The surface covered here is a strip of β-strand with neighboring loops: greasy side chains run down its middle, and acidic ones line one edge beside an arginine. It belongs to a small heat shock protein-like molecular chaperone from unclassified Clostridia; proteins of this family help keep unfolding proteins from clumping. The binder was a nanobody. Structures and binding effects alike came from computation, not from measurement.

Target sequence: MFQTQVAWPYQSSAVQRFIIPGGPAGVVIPKLDIYETQSQVVYILEVPGIDNDRLEVEIEGRNIRVSAPILNINPQEASYRYQERQKGQLFRIMEIVPDVDPDSVTANVRNGLLELRFKKLEDNRRGRKINVNILQ

Starting nanobody: QVQLVESGGGLVQAGGSLRLSCTASGRTSDISAVAWFRQAPGKEREFLATVFWDSGNAYYMDSVKGRFTISRDKGKNTVYLQMDSLKPEDTAVYYCTAWDFAIGEFAYWGQGTQVTVSS

Computed backbone of the complex, before any changes:
Amino acid sequence: MFQTQVAWPYQSSAVQRFIIPGGPAGVVIPKLDIYETQSQVVYILEVPGIDNDRLEVEIEGRNIRVSAPILNINPQEASYRYQERQKGQLFRIMEIVPDVDPDSVTANVRNGLLELRFKKLEDNRRGRKINVNILQ
Amino acid sequence: QVQLVESGGGLVQAGGSLRLSCTASGRTSDISAVAWFRQAPGKEREFLATVFWDSGNAYYMDSVKGRFTISRDKGKNTVYLQMDSLKPEDTAVYYCTAWDFAIGEFAYWGQGTQVTVSS
């Protein structure tokens, strides 16, 4: 693993990822890690207890929306003695990092983790000098 | 700073329709999506629908899908919630909110508008 620092602008606020657990009422904002390899960038979102069949990952331009209902266990003829699970919708919008191909994304969910995996663009953009034509 | 102002709430008979508006002002270039929530008396706030600001693509919770339509008008910096086939259980204060890319959360909230559906 090689990576040293995150240059991710939407995490600039000191409190953005430290929102009240569960986010605003009715919405749970999944925690997110982004890591990279030589060829890929991978987003890992914590998505425990969601309805996997209704999990939606939508890409629009360079934005990703992840949305899923949290499973509502509401048994008939029963009373809760204790209840602290958040209800409602898991929801997060993220920006796609600029150095990947958005169309290369794959999405997999396993063990309560959603993995969004992108291929990096081939790196022909390392710094290079451009010839200046001087027209006389 | 983004400011959101809801309008269009009121009293309506069951089966009727209302259209809510949410107008944004301030630094609106930071907005990526707008959503509507509601809160009925004695209940927790409930997420209803969201729309991407740039594309206009929308997502709806099952409880309102088919009855509510979210849309936006970029020229007016306004998001709408068209509510049809209203039921008494739709009675609530309705809030609009905007997602801030830099913060990574719904960071801006209006003060809400009351919708009351009589039977």

Residues were numbered sequentially along each chain, not by an antibody scheme. In the starting model, the nanobody's third loop (CDR3) set Trp99 against the target's Ile29, Phe91, Arg92 and Ile93, with Phe101 and Phe106 on either side. Its second loop (CDR2) faced the acidic edge: Ser55 and Asn57 hydrogen-bonded to target Glu60, and Tyr59 lay near Glu56 and Arg65. Framework residues Phe37, Phe47 and Met61 added contacts, and Asp62 formed a salt bridge with target Arg54. This design was the first current lead.

Step 1. Grafting p.Trp99Tyr onto the current lead was predicted to loosen its grip on the target, so the swap was dropped. Trp99, in CDR3, had covered target Ile29, Phe91, Arg92 and Ile93. The model gave no dependable placement for the new Tyr. A likely reason is size: Tyr offers less aromatic surface to this greasy patch.

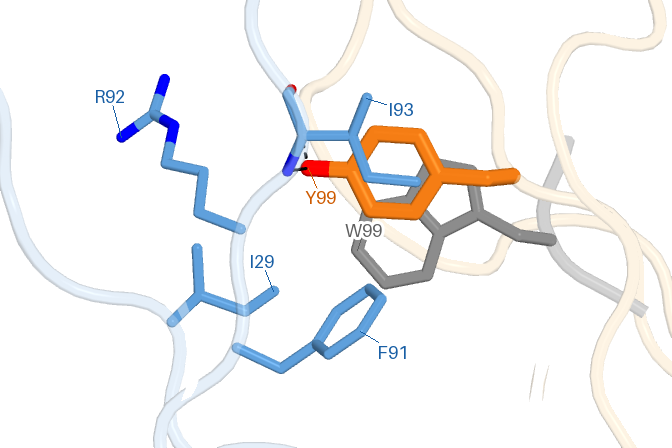
Close-up of p.Trp99Tyr with target Ile29, Phe91, Arg92 and Ile93; the old side chain is gray, the new one orange and the target's residues blue. Throughout, dashed lines are the polar contacts of just the one model drawn; the discussion ignores those that don't recur across predictions.

Step 2. For the variant with p.Phe52Met (CDR2) and p.Phe101Leu (CDR3), the predicted strength of binding grew, and both swaps were carried forward. Met52 kept the contacts Phe52 had made with target Glu60, Arg65 and Ile93. Leu101 kept Asn63, Ile93 and Met94 but gave up Glu95. The binder also shifted slightly in its modelled pose. Contacts so similar did not explain the gain, and the two swaps could not be separated.

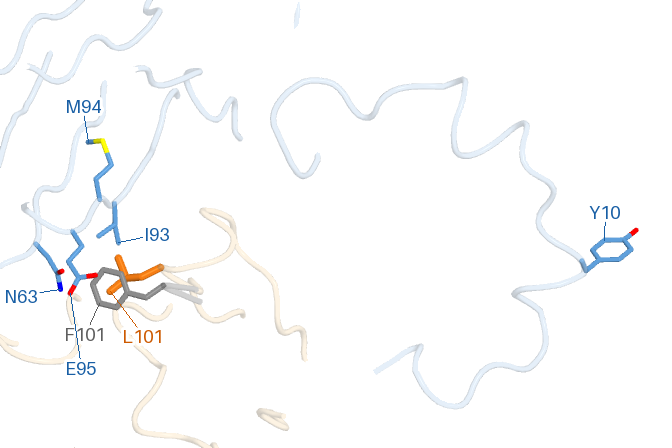
Close-up of p.Phe101Leu with target Tyr10, Asn63, Ile93, Met94 and Glu95.

Step 3. p.Ser32Ala: predicted binding improved over the current lead, and the swap was carried forward. Ser32, in the first loop (CDR1), had only grazed target Asn63 and Ile93; Ala32 settled against Ile93. Elsewhere some contacts went, including a hydrogen bond from the Trp99 side chain to the backbone of Ile93. The gain probably came from placing a small apolar group, rather than a hydroxyl, beside isoleucine.

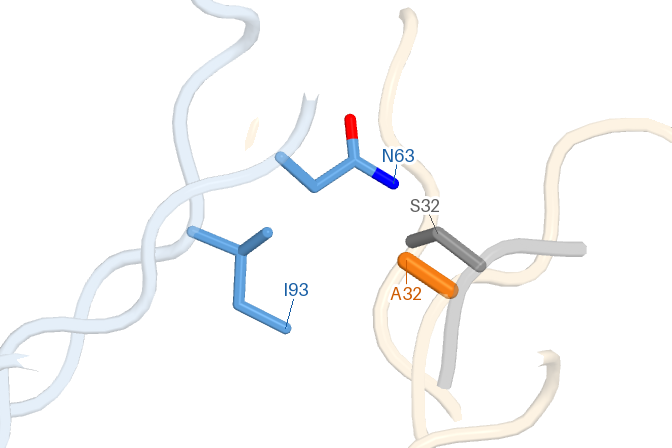
Close-up of p.Ser32Ala with target Asn63 and Ile93.

Step 4. Grafting p.Asn57Tyr and p.Tyr59Phe, both in CDR2, onto the current lead was predicted to loosen its grip on the target; neither was kept. Asn57 had lightly met target Glu58, and Tyr57 did little more, brushing Glu58 and Glu60. Tyr59 had hydrogen-bonded to Glu58 and lain against Glu56, Glu58 and Arg65. Phe59 held on to Glu56 and Arg65 only. Losing the hydroxyl, and its hydrogen bond with it, was the likelier cost, though the pair left that unproven.

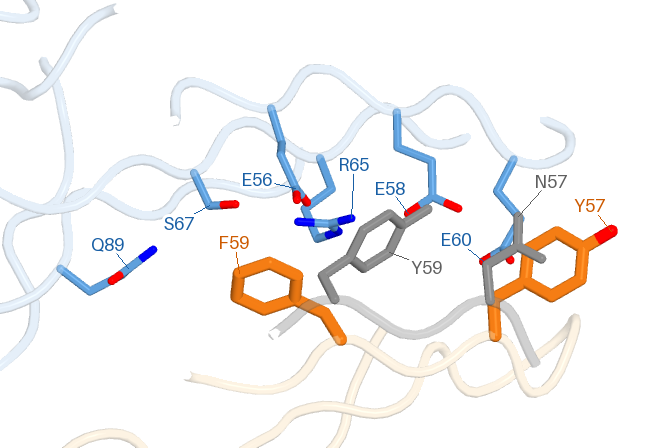
Close-up of p.Tyr59Phe and p.Asn57Tyr with target Glu56, Glu58, Glu60, Arg65, Ser67 and Gln89.

Step 5. For the variant with p.Ala58Gly (CDR2) and p.Gly104Ser (CDR3), the predicted strength of binding grew, and both swaps joined the current lead. Position 58 touched nothing on the target before or after. Gly104 had only brushed target Ile29, while Ser104 also came lightly near Arg92 and Ile93. Around them, binder Tyr59 gained contact with Glu60 and Met61 with Gln89, while Ser55 lost some contact with Glu60. A polar side chain near Arg92 may have helped, but the credit stayed shared.

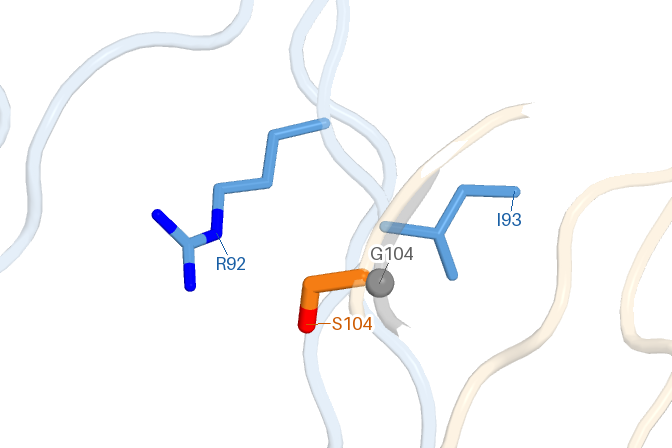
Close-up of p.Gly104Ser with target Arg92 and Ile93.

Step 6. p.Ala32Phe, p.Ser55Gly, p.Ser104Met and p.Glu105Lys: predicted binding deteriorated sharply versus the current lead, and all four were dropped. Phe32 did reach target Asn63 and Ile93, and positions 104 and 105 still made only light contact. Ser55, however, had hydrogen-bonded to Glu60, and Gly55 merely grazed it. The pose moved, and binder Met52 came away from Ile93. Glycine has no side chain to replace that hydrogen bond, a plausible part of the loss, but four swaps together hid their separate shares.

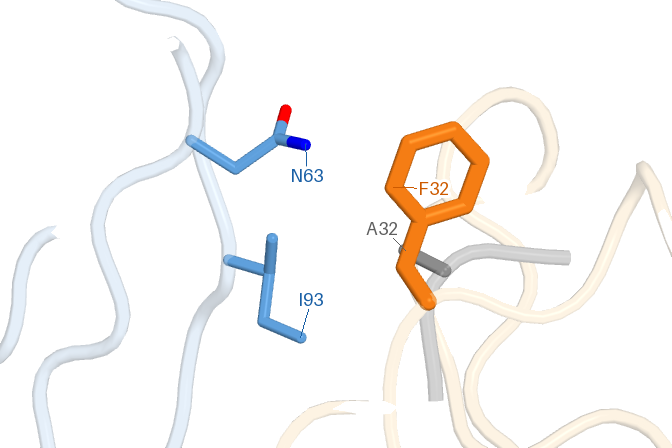
Close-up of p.Ala32Phe with target Asn63 and Ile93.

Step 7. Grafting p.Ala33Ser (CDR1), p.Asn57Ala, p.Tyr59His (both CDR2) and p.Phe106Trp (CDR3) onto the current lead was predicted to loosen its grip on the target severely, and none was kept. Asn57 and Tyr59 had both hydrogen-bonded to target Glu60. Ala57 only skimmed it, and His59 turned to Arg65 instead. Trp106 still covered Val27 and Phe91, as Phe106 had, and position 33 stayed marginal beside Ile93. The lost hydrogen bonds to Glu60 probably mattered, but the swaps were not tested apart.

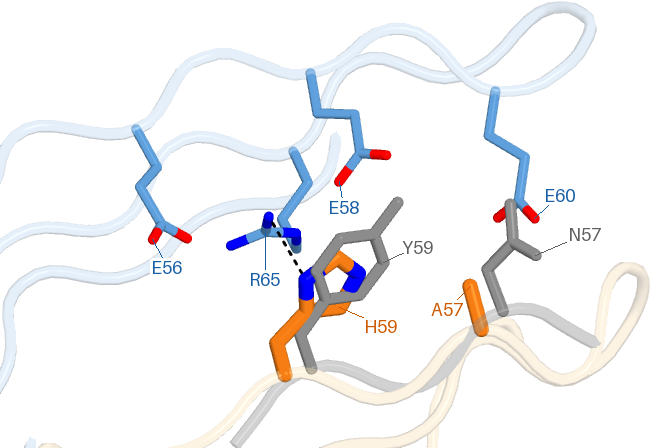
Close-up of p.Tyr59His and p.Asn57Ala with target Glu56, Glu58, Glu60 and Arg65.

Step 8. For the variant with p.Leu101Tyr and p.Phe106His, both in CDR3, the predicted strength of binding shrank badly; the current lead stood. Leu101 had rested on target Ile93, Met94 and Glu95, and Phe106 on Val27 and Phe91. Neither new side chain could be placed with confidence, so there were no new contacts to read. Histidine, being more polar than phenylalanine, was probably a poor match for Val27 and Phe91.

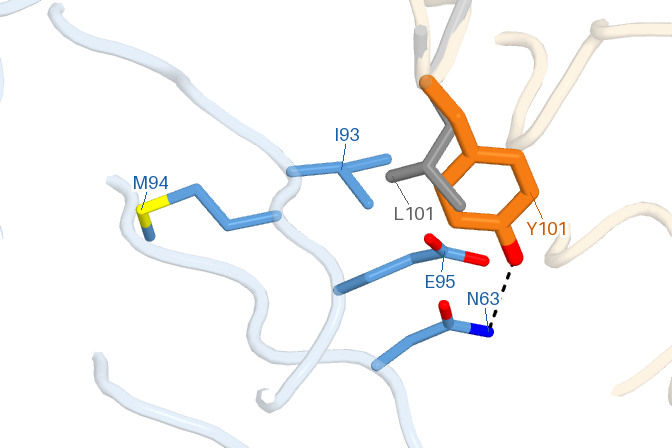
Close-up of p.Leu101Tyr with target Asn63, Ile93, Met94 and Glu95.

Step 9. p.Tyr59Phe: predicted binding deteriorated versus the current lead, and the swap was dropped. This time it stood alone. Tyr59 had touched target Glu58, Glu60 and Arg65 and hydrogen-bonded to Glu60; Phe59 met only Glu56 and Arg65. The pose shifted, Asn57 lost its own hydrogen bond to Glu60, and binder Asp54 drew near that same acid. Since the two side chains differ only by a hydroxyl, that group was the likely source of the difference.

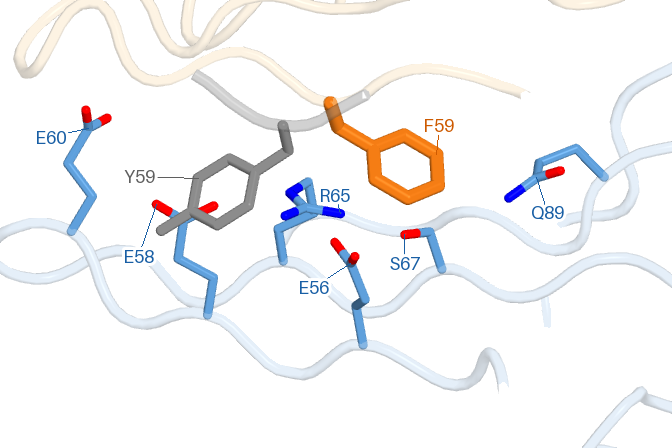
Close-up of p.Tyr59Phe with target Glu56, Glu58, Glu60, Arg65, Ser67 and Gln89.

Step 10. Grafting p.Tyr59Leu (CDR2) and p.Glu105Gln (CDR3) onto the current lead was predicted to leave its grip on the target about the same, and the lead was not replaced. Leu59 left the acidic edge and lay against target Phe91. Gln105, where Glu105 had hardly met Ile29, reached Ile20, Gly23 and Ile29, and its side chain hydrogen-bonded to the backbone of Ile20. Binder Glu44 lost its salt bridge with Lys87. The new contacts may have paid for the lost ones.

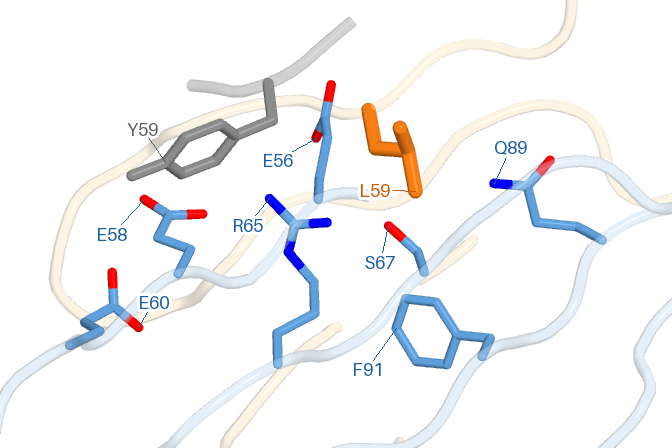
Close-up of p.Tyr59Leu with target Glu56, Glu58, Glu60, Arg65, Ser67, Gln89 and Phe91.

Step 11. For the variant with p.Ala32Leu (CDR1), p.Met52Ile, p.Ser55Arg (both CDR2) and p.Phe106Leu (CDR3), the predicted strength of binding shrank drastically, and all four were dropped. The replaced residues had touched target Ile93 (Ala32), Glu60 and Ile93 (Met52), and Val27 and Phe91 (Phe106), while Ser55 had hydrogen-bonded to Glu60. None of the newcomers had a trustworthy placement. An arginine facing Glu60 might even have been expected to help, so the cause stayed open.

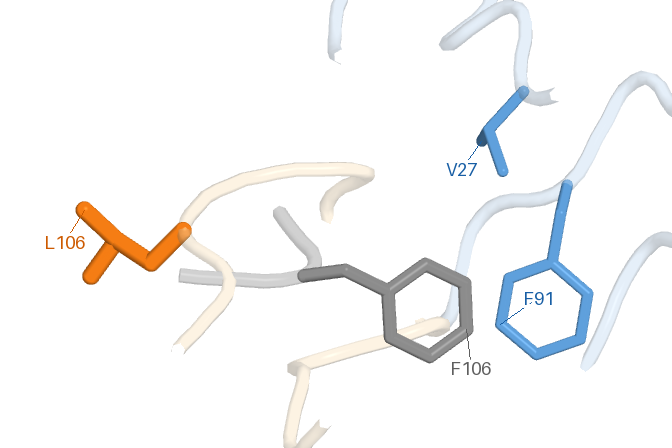
Close-up of p.Phe106Leu, the variant laid onto the earlier design's pose, with target Val27 and Phe91.

Step 12. p.Asn57Asp (CDR2) and p.Ser104Gln (CDR3): predicted binding deteriorated versus the current lead, and neither was kept. Gln104 gained hydrogen bonds to target Arg92 and to the backbone of Ile93, where Ser104 had made only light contact. Asn57, though, had hydrogen-bonded to Glu60, and Asp57 sat close to both Glu58 and Glu60. Repulsion between like charges probably outweighed what Gln104 gained. The pose also shifted, costing binder Phe47 its contact with Phe91.

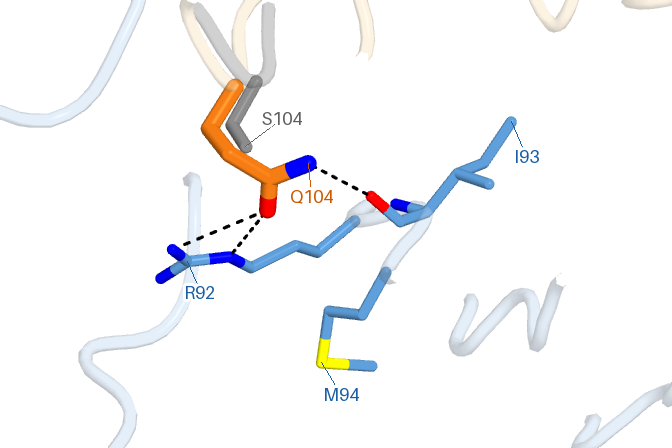
Close-up of p.Ser104Gln with target Arg92, Ile93 and Met94.

Step 13. Grafting p.Tyr59Thr (CDR2) and p.Glu105Asp (CDR3) onto the current lead was predicted to loosen its grip on the target, and both were dropped. Thr59 only skimmed target Glu56 and Arg65, without Tyr59's hydrogen bond to Glu60. Asp105 made firmer contact with Ile29 than Glu105 had. Asn57 also lost its hydrogen bond to Glu60, and Met61 its contact with Gln89. Threonine was probably too small to do tyrosine's work.

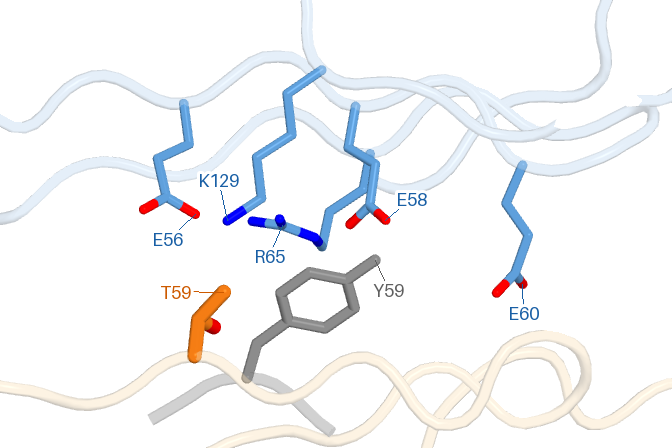
Close-up of p.Tyr59Thr with target Glu56, Glu58, Glu60, Arg65 and Lys129.

Step 14. For the p.Leu101Gly variant, the predicted strength of binding shrank heavily, and the current lead stood. Leu101, in CDR3, had lain against target Ile93, Met94 and Glu95; Gly101 kept no lasting contact. The pose shifted, and binder Tyr59 came away from Glu58 and Glu60. With a single swap, the loss traced to position 101, most likely to its missing apolar side chain.

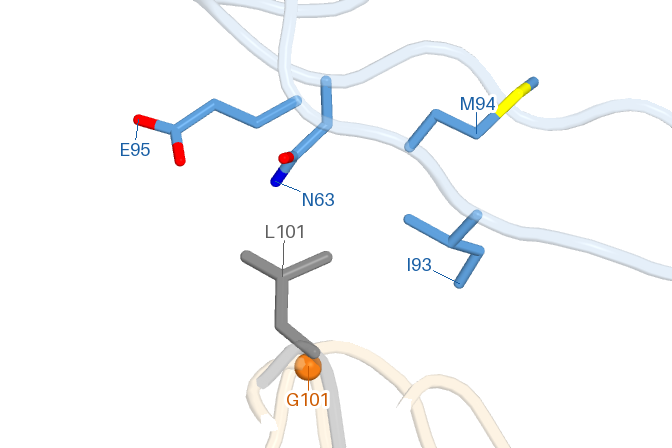
Close-up of p.Leu101Gly with target Asn63, Ile93, Met94 and Glu95.

Step 15. p.Met52Tyr (CDR2) and p.Trp99Glu (CDR3): predicted binding deteriorated sharply versus the current lead, and both were dropped. Met52 had touched target Glu60 and Ile93. Trp99 had covered Ile29, Phe91, Arg92 and Ile93, with a side-chain hydrogen bond to the backbone of Ile93. Neither replacement could be placed reliably. A charged glutamate was probably ill suited to a patch this greasy, though the swaps came as a pair.

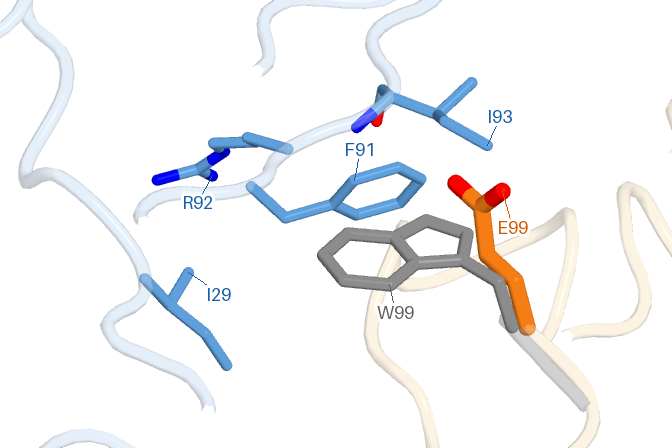
Close-up of p.Trp99Glu, the variant laid onto the earlier design's pose, with target Ile29, Phe91, Arg92 and Ile93.

Step 16. Grafting p.Ser29Asp, p.Asp30Asn, p.Val34Tyr (all CDR1) and p.Thr50Val (CDR2) onto the current lead was predicted to improve its grip on the target, and all four were carried forward. Positions 29, 30 and 34 met nothing on the target before or after. Thr50 had just touched Phe91, and Val50 lay squarely against it, while Ala32 lost its contact with Ile93. An apolar valine plausibly suited Phe91 better, but the other three swaps could have contributed indirectly.

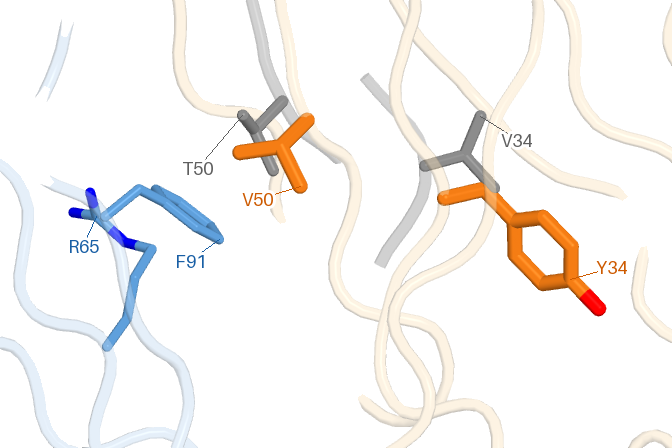
Close-up of p.Thr50Val and p.Val34Tyr with target Arg65 and Phe91.

Step 17. For the variant with p.Tyr59Asp (CDR2) and p.Leu101Phe (CDR3), the predicted strength of binding shrank severely, and neither was kept. Asp59 formed a salt bridge with target Arg65 but also sat near Glu56, and Tyr59's hydrogen bond to Glu60 was gone. Phe101 only grazed Glu95, losing the Ile93 contact that Leu101 had made. An extra negative charge beside the target's acids probably hurt, but the two swaps shared the result.

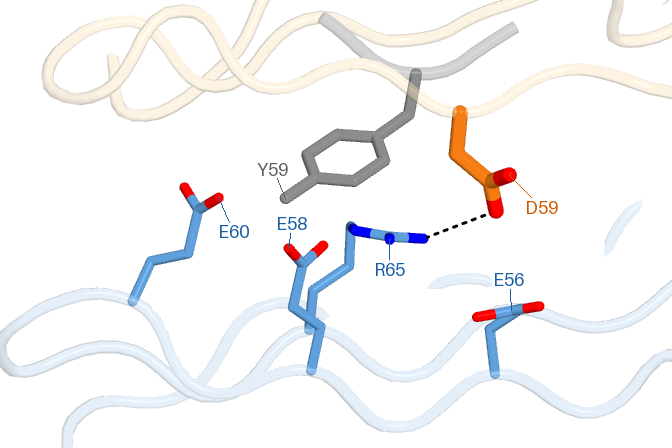
Close-up of p.Tyr59Asp with target Glu56, Glu58, Glu60 and Arg65.

Step 18. p.Tyr59Gly: predicted binding deteriorated versus the current lead, and the swap was dropped. Gly59 did no more than brush target Arg65, where Tyr59 had also met Glu58 and Glu60 and hydrogen-bonded to Glu60. The pose shifted, and Asn57 gained some contact with Glu60. Glycine had no side chain to span this edge, the likely reason for the loss.

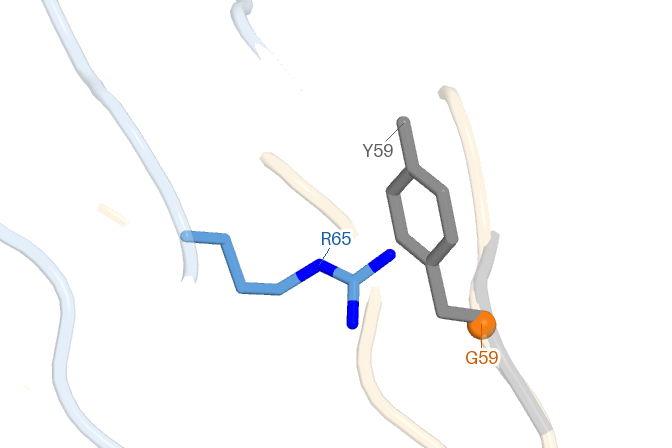
Close-up of p.Tyr59Gly, the old binder laid onto the new pose, with target Arg65.

The best design overall was therefore the lead set at step 16, predicted to bind far better than the starting nanobody.

Final nanobody: QVQLVESGGGLVQAGGSLRLSCTASGRTDNIAAYAWFRQAPGKEREFLAVVMWDSGNGYYMDSVKGRFTISRDKGKNTVYLQMDSLKPEDTAVYYCTAWDLAISEFAYWGQGTQVTVSS

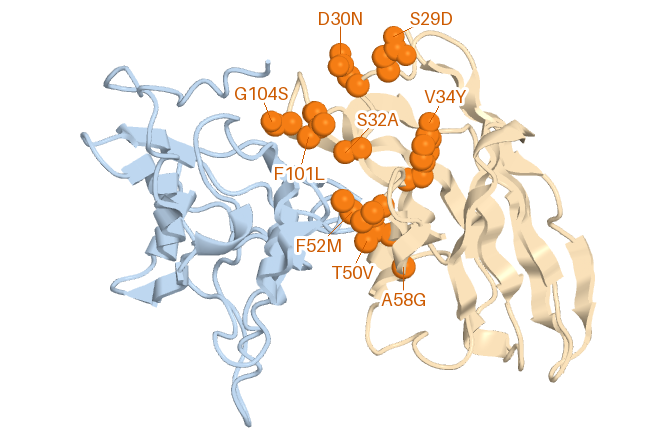
The whole final complex, with the target pale blue, the binder pale orange, and the side chains that differ from the start shown as orange spheres.

Taken together, the predictions favored a binder that met two kinds of surface at once. For the greasy strip of target Val27, Ile29, Phe91 and Ile93, they favored Trp at 99, where Tyr alone was worse, and an apolar side chain at 101, where Gly alone was far worse. Leu at 101 looked better than Phe or Tyr, but only in combined swaps. Phe106 outlasted Trp, His and Leu, again never tested singly. Val50 and a small Ala32 appeared to suit the same strip, the alanine on the evidence of a lone swap.

Along the acidic edge of Glu56, Glu58 and Glu60, beside Arg65, the predictions favored Tyr at 59, whose hydroxyl and ring both seemed useful: Phe and Gly were each worse alone. Leu59 held level only alongside Gln105. Uncharged, hydrogen-bonding Asn57 and Ser55 looked worth keeping, though their replacements always came with other swaps.

The things to avoid were extra acids facing those glutamates, a charge in place of Trp99, and glycine at 59 or 101. Framework residues Phe37, Phe47, Met61 and Asp62 also touched the target in the final model, but they were never swapped, so their importance remained untested.